# An antibody Fv against a Flavobacteriales DUF493 protein, swap by swap

The surface covered by this antibody fragment was a short helix, the loop following it and a small patch near the C terminus of a DUF493 domain-containing protein from Flavobacteriales. All structures and outcomes here were computed rather than measured, and real binding may differ.

Target: MQQNTKDETFYNRFHQQLLESNKWPCVYVFKFIIPSSDSNKGILLDLFENDKVEINVRASSNGKYTSISIVGKFESPEIIVHKHKQASKIPNIIQL

Starting Fv: VH: EVKLVESGGGLVQPGGSLRLSCATSGFTSNRPSLAWVRQPPGKALEWLAFIEDYDEDTTTDYSASVKGRFTISRDNSQSILYLQMNTLRAEDSATYYCARLRRYLGGDNYWGQGTLVTVSA VL: QVLMTQTPLSLPVSLGDQASISCRSSQSLIDNIGDNLLEWYLQKPGQSPKLLIYKASNRASGVPDRFSGSGSGTDFTLKISRVEAEDLGVYYCFQTQSIPFTFGGGTKLEIK

Here is the predicted structure of the unmutated complex.
Amino acid sequence: MQQNTKDETFYNRFHQQLLESNKWPCVYVFKFIIPSSDSNKGILLDLFENDKVEINVRASSNGKYTSISIVGKFESPEIIVHKHKQASKIPNIIQL
Amino acid sequence: EVKLVESGGGLVQPGGSLRLSCATSGFTSNRPSLAWVRQPPGKALEWLAFIEDYDEDTTTDYSASVKGRFTISRDNSQSILYLQMNTLRAEDSATYYCARLRRYLGGDNYWGQGTLVTVSA
Amino acid sequence: QVLMTQTPLSLPVSLGDQASISCRSSQSLIDNIGDNLLEWYLQKPGQSPKLLIYKASNRASGVPDRFSGSGSGTDFTLKISRVEAEDLGVYYCFQTQSIPFTFGGGTKLEIK
């Protein structure tokens, strides 16, 4: 109940910040840290498979975490918010 | 619009080799994940191979029925997917499709019209 | 390898009937984020397969709402609320949770 309302309020404010801070289309950098697993990586990268992006993947020194940077030119803040919302489904993801 | 066109099918003798091609166009992605699927006449669909190189690594996977004999590859500069088929057998006779398949999120899968391979003496 | 069992093998119907096709997998198709990696395809005679349903219950773009998918884990159902002539053909379920990816054996929807 309240968690869903708070989550929606966060994304609405994030959308507004993106709109006010940038002219669109613009280059945006996604940075993610996930617990290392082929499934987590696969789901995250699949989210961008229809976009023209540059992707950089790097495992932590002990292999427990995977850092993923995704850079592209995106048409609107709605696309950015959608990507962040979908990525948030991955357990223990950090979105920077 | 997205289009996939297979070519290279034909008649081949057992033990022979054949290379199938799939010309792709209309994708926004420069490296879409792609698969080969076959269908013997009157039989069910069979997934054969999958290629994904969305990040720096290329991942390929194969069904047990073709592993070691078939190789999926591609030339991203020409937007062409390949299936190299070696040591062909009568049971490899089928229509071969290339397909766009997203493993996890799905929803925008596309298929070519197929190319026929007949393996017979 | 995940076995995909479809029933029935053949489903004769009259136009306007409701139709129901079952697909059972030998192991769960649920991924790390709770989605069922199960798709439904229709292949009409002489044509390539066309995607109907992905993630067990989501209709692909352009698919009429008389098609619906349901189920979770290992048991899945495709329903057609009112069969039309363009719905005739062979239906396949397909899983992408486990490599190798596998199709069901197909269900032929045909006129009585």

Binder residues carry HC or LC for heavy or light chain, and residues without a prefix belong to the target. Numbering is sequential along each chain.

At the start, the third HC loop lay against Gly42, Ile43, Asp46 and Leu47 of the helix, and joined the first HC loop in holding Glu49 and Asn50. The second HC loop touched Leu45, while the first LC loop reached Asn40, Ile43, Lys89 and Ile90. Each candidate was built on the best design so far, the parent, and compared with it.

## HC Asn30Thr, Asp53Thr and Leu105His

Of these three residues, only HC Leu105 had steady contacts, resting against Asp46 and Leu47 and hydrogen bonding to Asp46 through its backbone. Predicted affinity went sharply up, and all three swaps were carried forward.

HC His105 kept those contacts and added a hydrogen bond to the Ile43 backbone. HC Asp55 now reached Ile55, and LC Asp31 reached Ile43. A ring that both packs and hydrogen bonds plausibly helped, but the threonines, though they made no steady contact, may have contributed too.

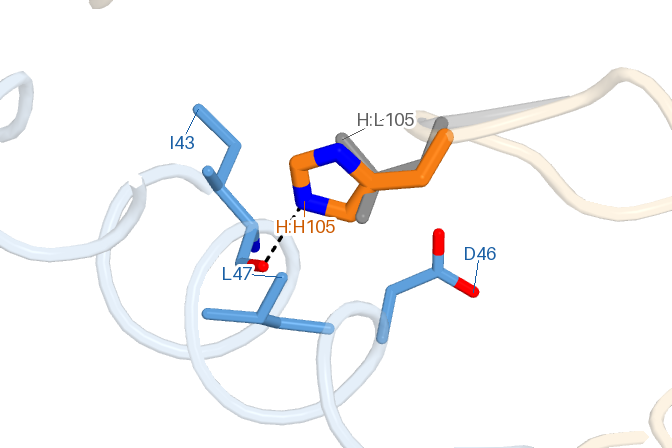
HC Leu105His beside Ile43, Asp46 and Leu47, with the old side chain gray, the new one orange and target residues blue. Only one of the repeated predictions is pictured each time, with dashes for its possible hydrogen bonds; some don't hold up in repeat predictions, and the text doesn't count them.

## HC Asp55Thr

HC Asp55 lay against Ile55. With threonine there, binding rose in the model, and this candidate became the parent.

The threonine still touched Ile55, and the HC Arg103 backbone gained a hydrogen bond to Asp46. A neutral side chain with a methyl group probably suited the hydrophobic neighbor better than a carboxylate had.

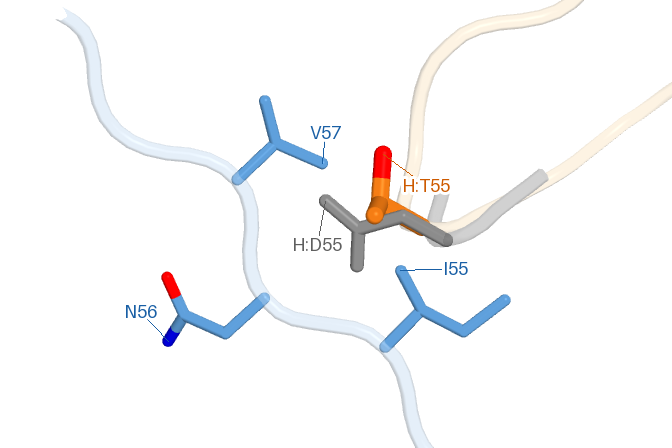
HC Asp55Thr beside Ile55, Asn56 and Val57.

## HC Arg102Glu

HC Arg102 formed a salt bridge with Asp46, hydrogen bonded to its backbone and leaned on Glu49. Set against the parent, the glutamate candidate was predicted to bind far more weakly and was dropped.

It could not be placed reliably on the target. Reversing the charge beside two acidic residues likely turned attraction into repulsion.

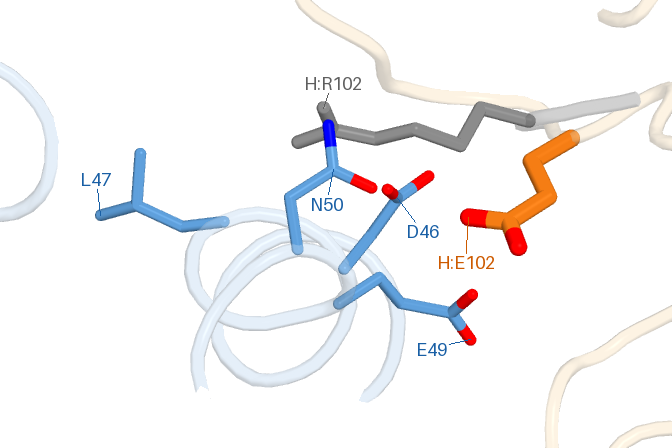
HC Arg102Glu overlaid on the parent's pose, near Asp46 and Glu49.

## HC Ser29Arg

HC Ser29 hydrogen bonded to the Glu49 backbone and touched Asn50. The modeled complex was tighter with arginine, and the swap was kept.

HC Arg29 lay along Glu49 and formed a salt bridge with it. HC Thr28 traded its hydrogen bond to Asn50 for packing against Asn50, Asp51 and Lys52, and HC Glu52 no longer sat close to the like-charged Glu49. Better charge pairing probably outweighed the lost hydrogen bonds, which included that of HC Arg103.

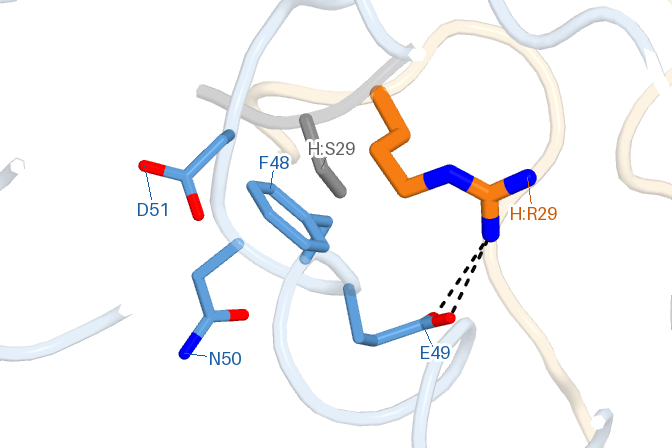
HC Ser29Arg beside Phe48, Glu49, Asn50 and Asp51.

## HC Arg100Tyr with LC Asn32Val and Ile33Tyr

HC Arg100 paired with the charge of Glu49 and hydrogen bonded to Asn50. LC Asn32 bonded to Ser39 and Asn40, while LC Ile33 nestled against Ile43, Lys89 and Ile90. Frankly, the prediction looked like a long step backward, and the parent stood.

No trustworthy pose emerged. Lost polar contacts or crowding by the tyrosines could each have been responsible.

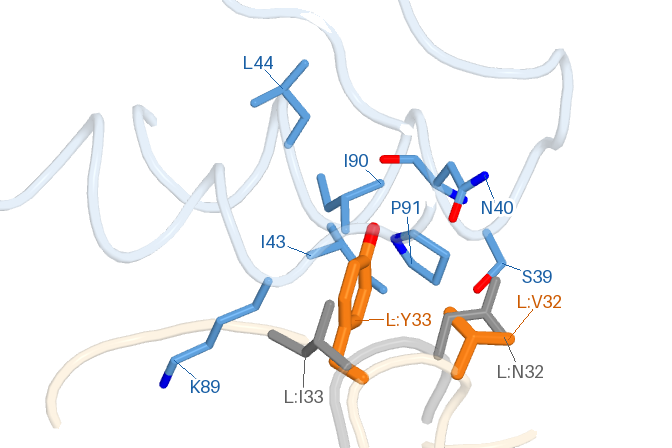
LC Asn32Val and Ile33Tyr overlaid on the parent's pose, near Ser39, Asn40, Ile43, Lys89 and Ile90.

## HC Ser33Asn and His105Lys with LC Asp31Asn

HC Ser33 held Glu49 through both backbone and side chain, HC His105 engaged Ile43, Asp46 and Leu47, and LC Asp31 grazed Ile43. Modeling suggested that the swaps cost a great deal of affinity, and none was kept.

HC Asn33 only brushed Glu49, HC Lys105 retained just its backbone bond to Asp46, and LC Asn31 still grazed Ile43. HC Tyr54 and HC Tyr104 also lost contacts. The damage appeared to center on the heavy chain, though no single swap could be blamed.

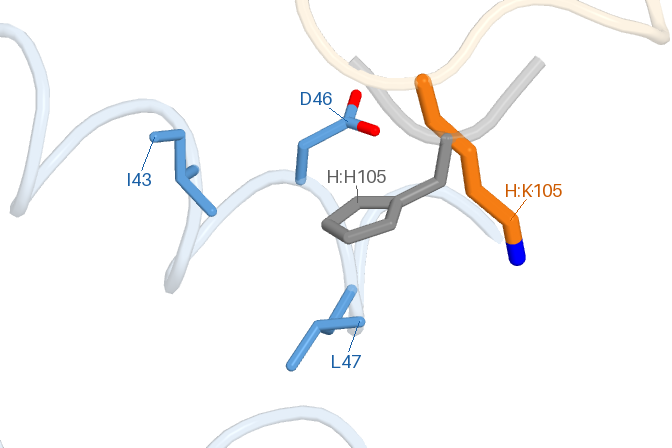
HC His105Lys beside Ile43, Asp46 and Leu47.

## HC Arg29Trp, Thr55Ile and Arg100His

Both arginines formed salt bridges with Glu49, and HC Thr55 touched Ile55. Computed affinity went steeply down, so the parent stayed.

The candidate's placement was uncertain. Removing both positive partners of Glu49 was a plausible cause, but could not be separated from the added bulk at HC 29 and HC 55.

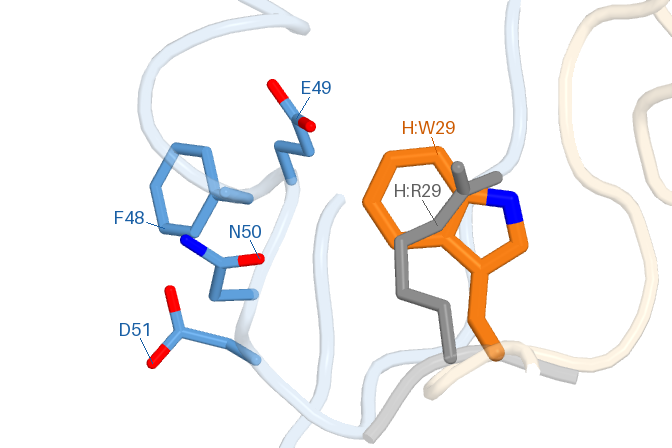
HC Arg29Trp beside Phe48, Glu49, Asn50 and Asp51.

## HC Arg102Asn

Here the arginine that gripped Asp46 gave way to a short, neutral amide. Binding dropped heavily in the model, and the swap was discarded.

There was no dependable pose to inspect. Taken with the glutamate result, this suggested that avoiding repulsion was not enough: the position needed arginine's charge, its reach or both.

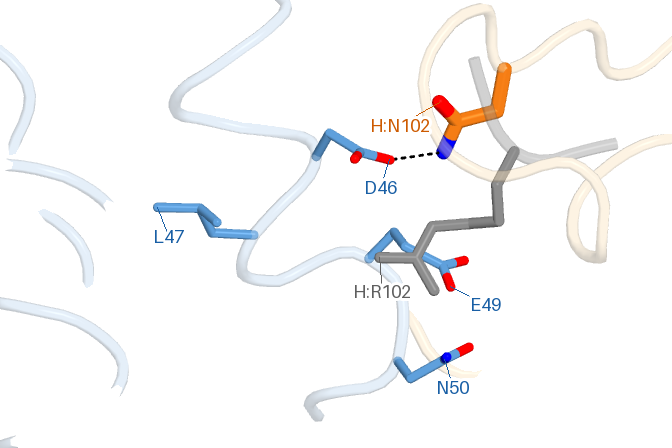
HC Arg102Asn beside Asp46, Leu47, Glu49 and Asn50.

## HC Tyr104Ile

HC Tyr104 covered Gly42, Ile43 and Asp46, and its backbone hydrogen bonded to Asp46. Next to the parent, the isoleucine candidate was expected to bind much more weakly and was set aside.

Its binding mode was unresolved. Glycine leaves a shallow spot on a helix, which a flat ring probably covered better than a branched side chain could.

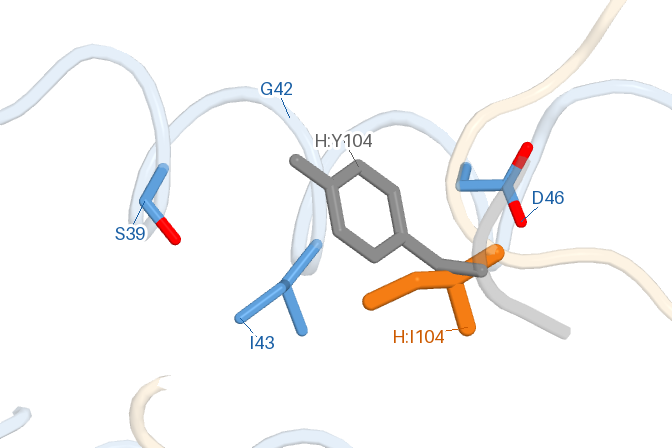
HC Tyr104Ile beside Ser39, Gly42, Ile43 and Asp46.

## HC Tyr54Arg

HC Tyr54 rested on Leu45 and Ile55 while hydrogen bonding to Glu49. The predicted complex was far looser with arginine, so tyrosine stayed.

No convincing arrangement was found. Arginine might have paired with the nearby acids, but it was likely a poor substitute for a ring against two hydrophobic side chains.

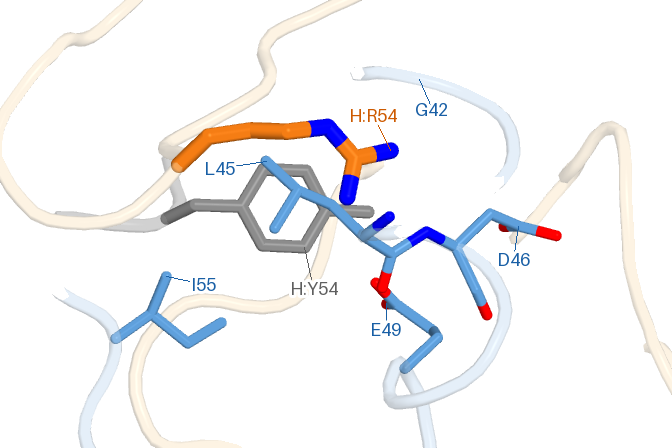
HC Tyr54Arg overlaid on the parent's pose, near Leu45, Glu49 and Ile55.

## HC Ser33Asp

HC Ser33 hydrogen bonded to Glu49 through its hydroxyl and backbone. In the model, aspartate honestly looked like a major setback, and it was not kept.

HC Asp33 made no steady contact, and the binder shifted. New contacts appeared, including a salt bridge from HC Glu52 to Lys41, but HC Tyr54 lost its bond to Glu49 and HC Arg100 its bond to Asn50. Repulsion between the new carboxylate and Glu49 probably drove the move.

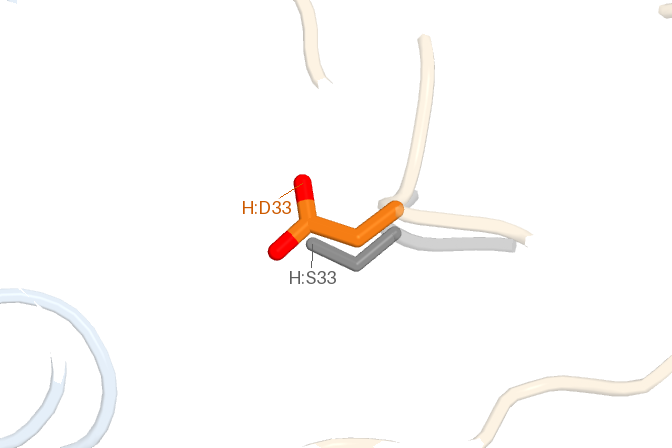
HC Ser33Asp, with the parent overlaid on the candidate's pose.

## HC Tyr54His, His105Gln and Asp108Phe

HC Tyr54 spanned Leu45, Glu49 and Ile55, HC His105 met Ile43, Asp46 and Leu47, and HC Asp108 hydrogen bonded to Asn50. Modeling indicated a large loss of affinity, leaving the parent in place.

HC His54 touched only Leu45, HC Gln105 held only Asp46, and HC Phe108 found no steady partner. All three sites lost contacts, so the cost may have been shared.

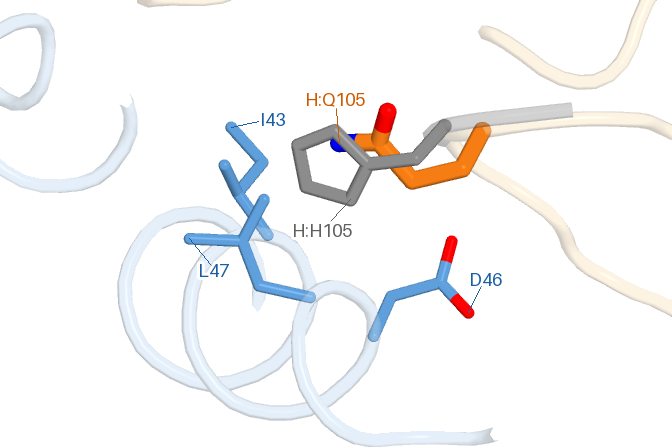
HC His105Gln beside Ile43, Asp46 and Leu47.

## HC Arg29Ser, Thr55Ser and His105Leu

These swaps replaced a salt-bridge partner of Glu49, a packing partner of Ile55 and the ring bonded to the Ile43 backbone. Predicted affinity went down, and the parent was retained.

HC Ser29 scarcely reached Glu49, HC Ser55 bonded to the Ile55 backbone, and HC Leu105 held Asp46 and Leu47 without the Ile43 bond. HC Arg102 lost its salt bridge, and HC Tyr54 let go of Glu49 and Ile55. The swaps thus seemed to unsettle their neighbors as well.

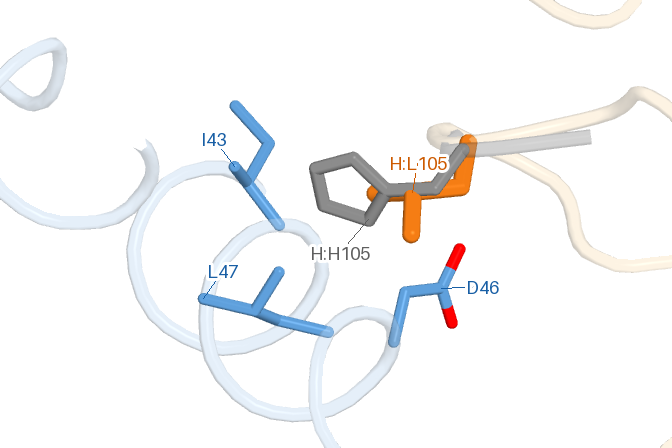
HC His105Leu beside Ile43, Asp46 and Leu47.

## HC Tyr104Lys

Lysine replaced the ring lying across Gly42, Ile43 and Asp46. Modeled binding fell sharply, and the candidate was dropped.

It had no well-defined pose. A positive charge near Asp46 apparently could not make up for the ring's broad packing surface.

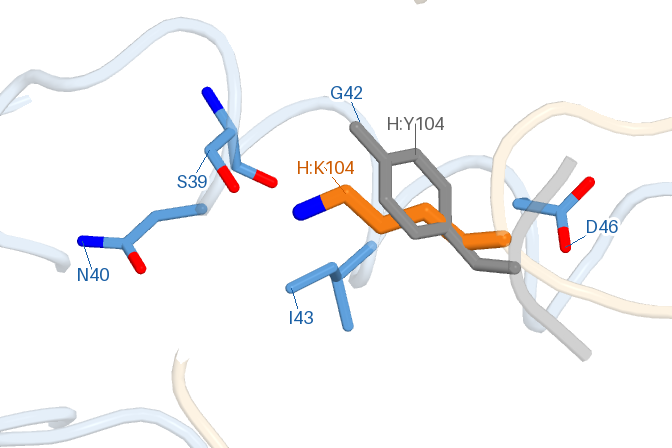
HC Tyr104Lys overlaid on the parent's pose, near Gly42, Ile43 and Asp46.

## LC Ile33Leu

LC Ile33 fitted among Ile43, Lys89 and Ile90. Compared with the parent, the leucine candidate was predicted to bind far less tightly, so isoleucine remained.

Leucine kept Ile43 and Lys89 but missed Ile90, and the pose moved. Since the two side chains are isomers, the position of the branch seemed to matter, although the lost contact alone hardly explained so large an effect.

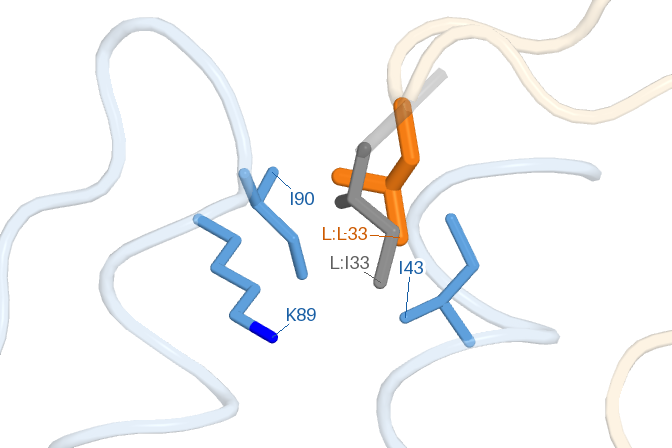
LC Ile33Leu beside Ile43, Lys89 and Ile90.

## HC Arg29Leu

HC Arg29 offered Glu49 both packing and an opposite charge. The computed complex was less tight with leucine, and the swap was not carried forward.

Leucine touched Glu49 and Asn50, but the salt bridge was gone. HC Thr28 also slipped off Asp51, and HC Arg102 off Glu49. Packing alone apparently did not replace the charge.

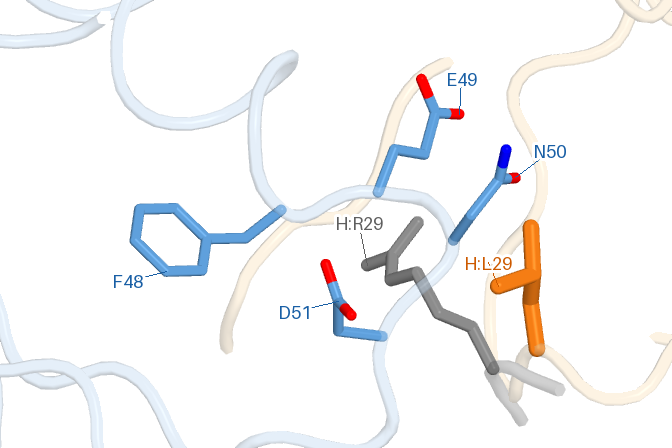
HC Arg29Leu beside Phe48, Glu49, Asn50 and Asp51.

## HC Tyr54Pro

Proline replaced the tyrosine that contacted Leu45, Glu49 and Ile55. Put bluntly, the prediction looked much worse, and the parent stood.

No credible docking resulted. Proline lacks both the aromatic surface and the hydroxyl, and it may also have distorted the loop.

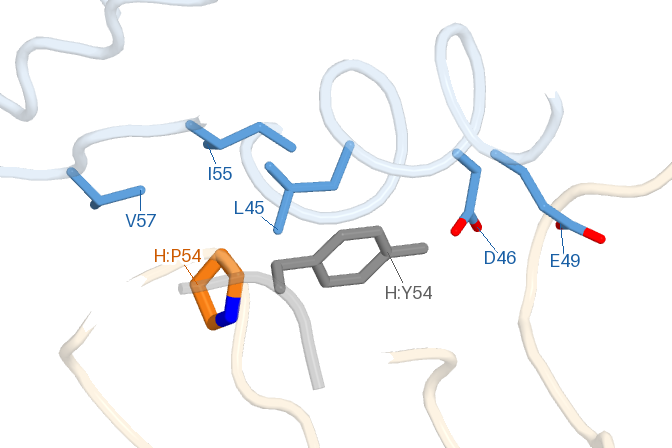
HC Tyr54Pro beside Leu45, Glu49, Ile55 and Val57.

## HC Tyr104Leu

Leucine took the place of the tyrosine over Gly42, Ile43 and Asp46. Modeling suggested that the binder lost much of its affinity, and the swap was discarded.

The pose could not be trusted. Together with isoleucine and lysine, this pointed to a need for tyrosine's flat shape, though no other aromatic residue was tried.

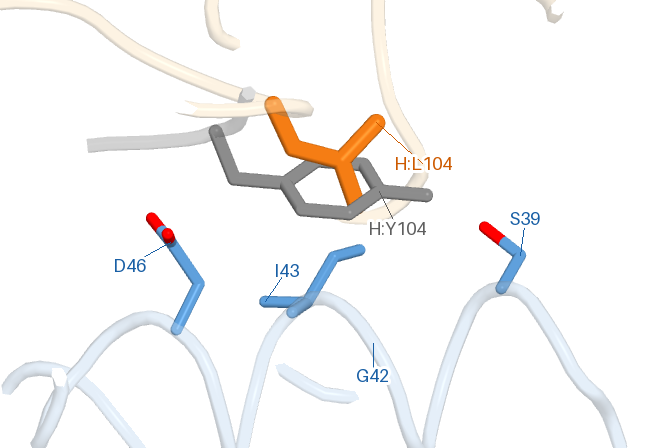
HC Tyr104Leu overlaid on the parent's pose, near Gly42, Ile43 and Asp46.

## The resulting design and the target's preferences

The best design carried HC Ser29Arg, Asn30Thr, Asp53Thr, Asp55Thr and Leu105His, with the light chain unchanged. It was predicted to bind far better than the start, through a confidently modeled interface.

Final Fv: VH: EVKLVESGGGLVQPGGSLRLSCATSGFTRTRPSLAWVRQPPGKALEWLAFIETYTEDTTTDYSASVKGRFTISRDNSQSILYLQMNTLRAEDSATYYCARLRRYHGGDNYWGQGTLVTVSA VL: QVLMTQTPLSLPVSLGDQASISCRSSQSLIDNIGDNLLEWYLQKPGQSPKLLIYKASNRASGVPDRFSGSGSGTDFTLKISRVEAEDLGVYYCFQTQSIPFTFGGGTKLEIK

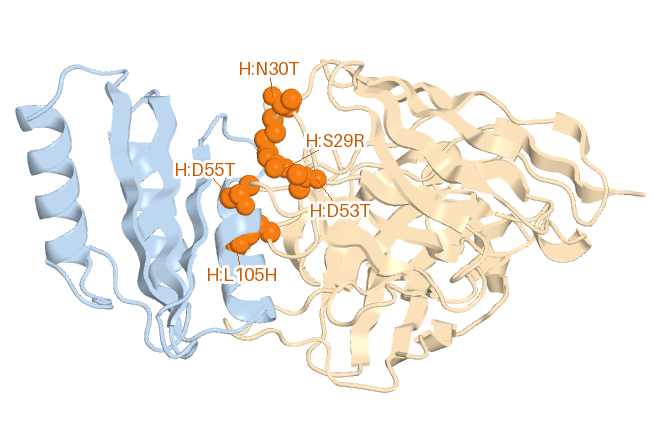
The whole final complex, with the target pale blue, the binder pale orange and side chains that differ from the start as orange spheres.

The predictions favored a binder that surrounded Asp46 and Glu49 with positive charge and hydrogen bond donors: arginine at HC 102 for Asp46, and arginine at HC 29 and a small serine at HC 33 for Glu49. They also favored tyrosines at HC 104 over Gly42 and at HC 54 over Leu45 and Ile55, a neutral threonine at HC 55, and isoleucine at LC 33 against Ile43, Lys89 and Ile90. HC Arg100, HC His105, HC Asp108 and LC Asn32 completed the polar network, but were changed only alongside other residues, so their individual worth remained uncertain.

The changes to avoid, in these predictions, were placing acids against Asp46 or Glu49, removing the salt-bridging arginines, and trading either tyrosine for an aliphatic or basic side chain. At LC 33, even a hydrophobic residue of the same size was no safe substitute.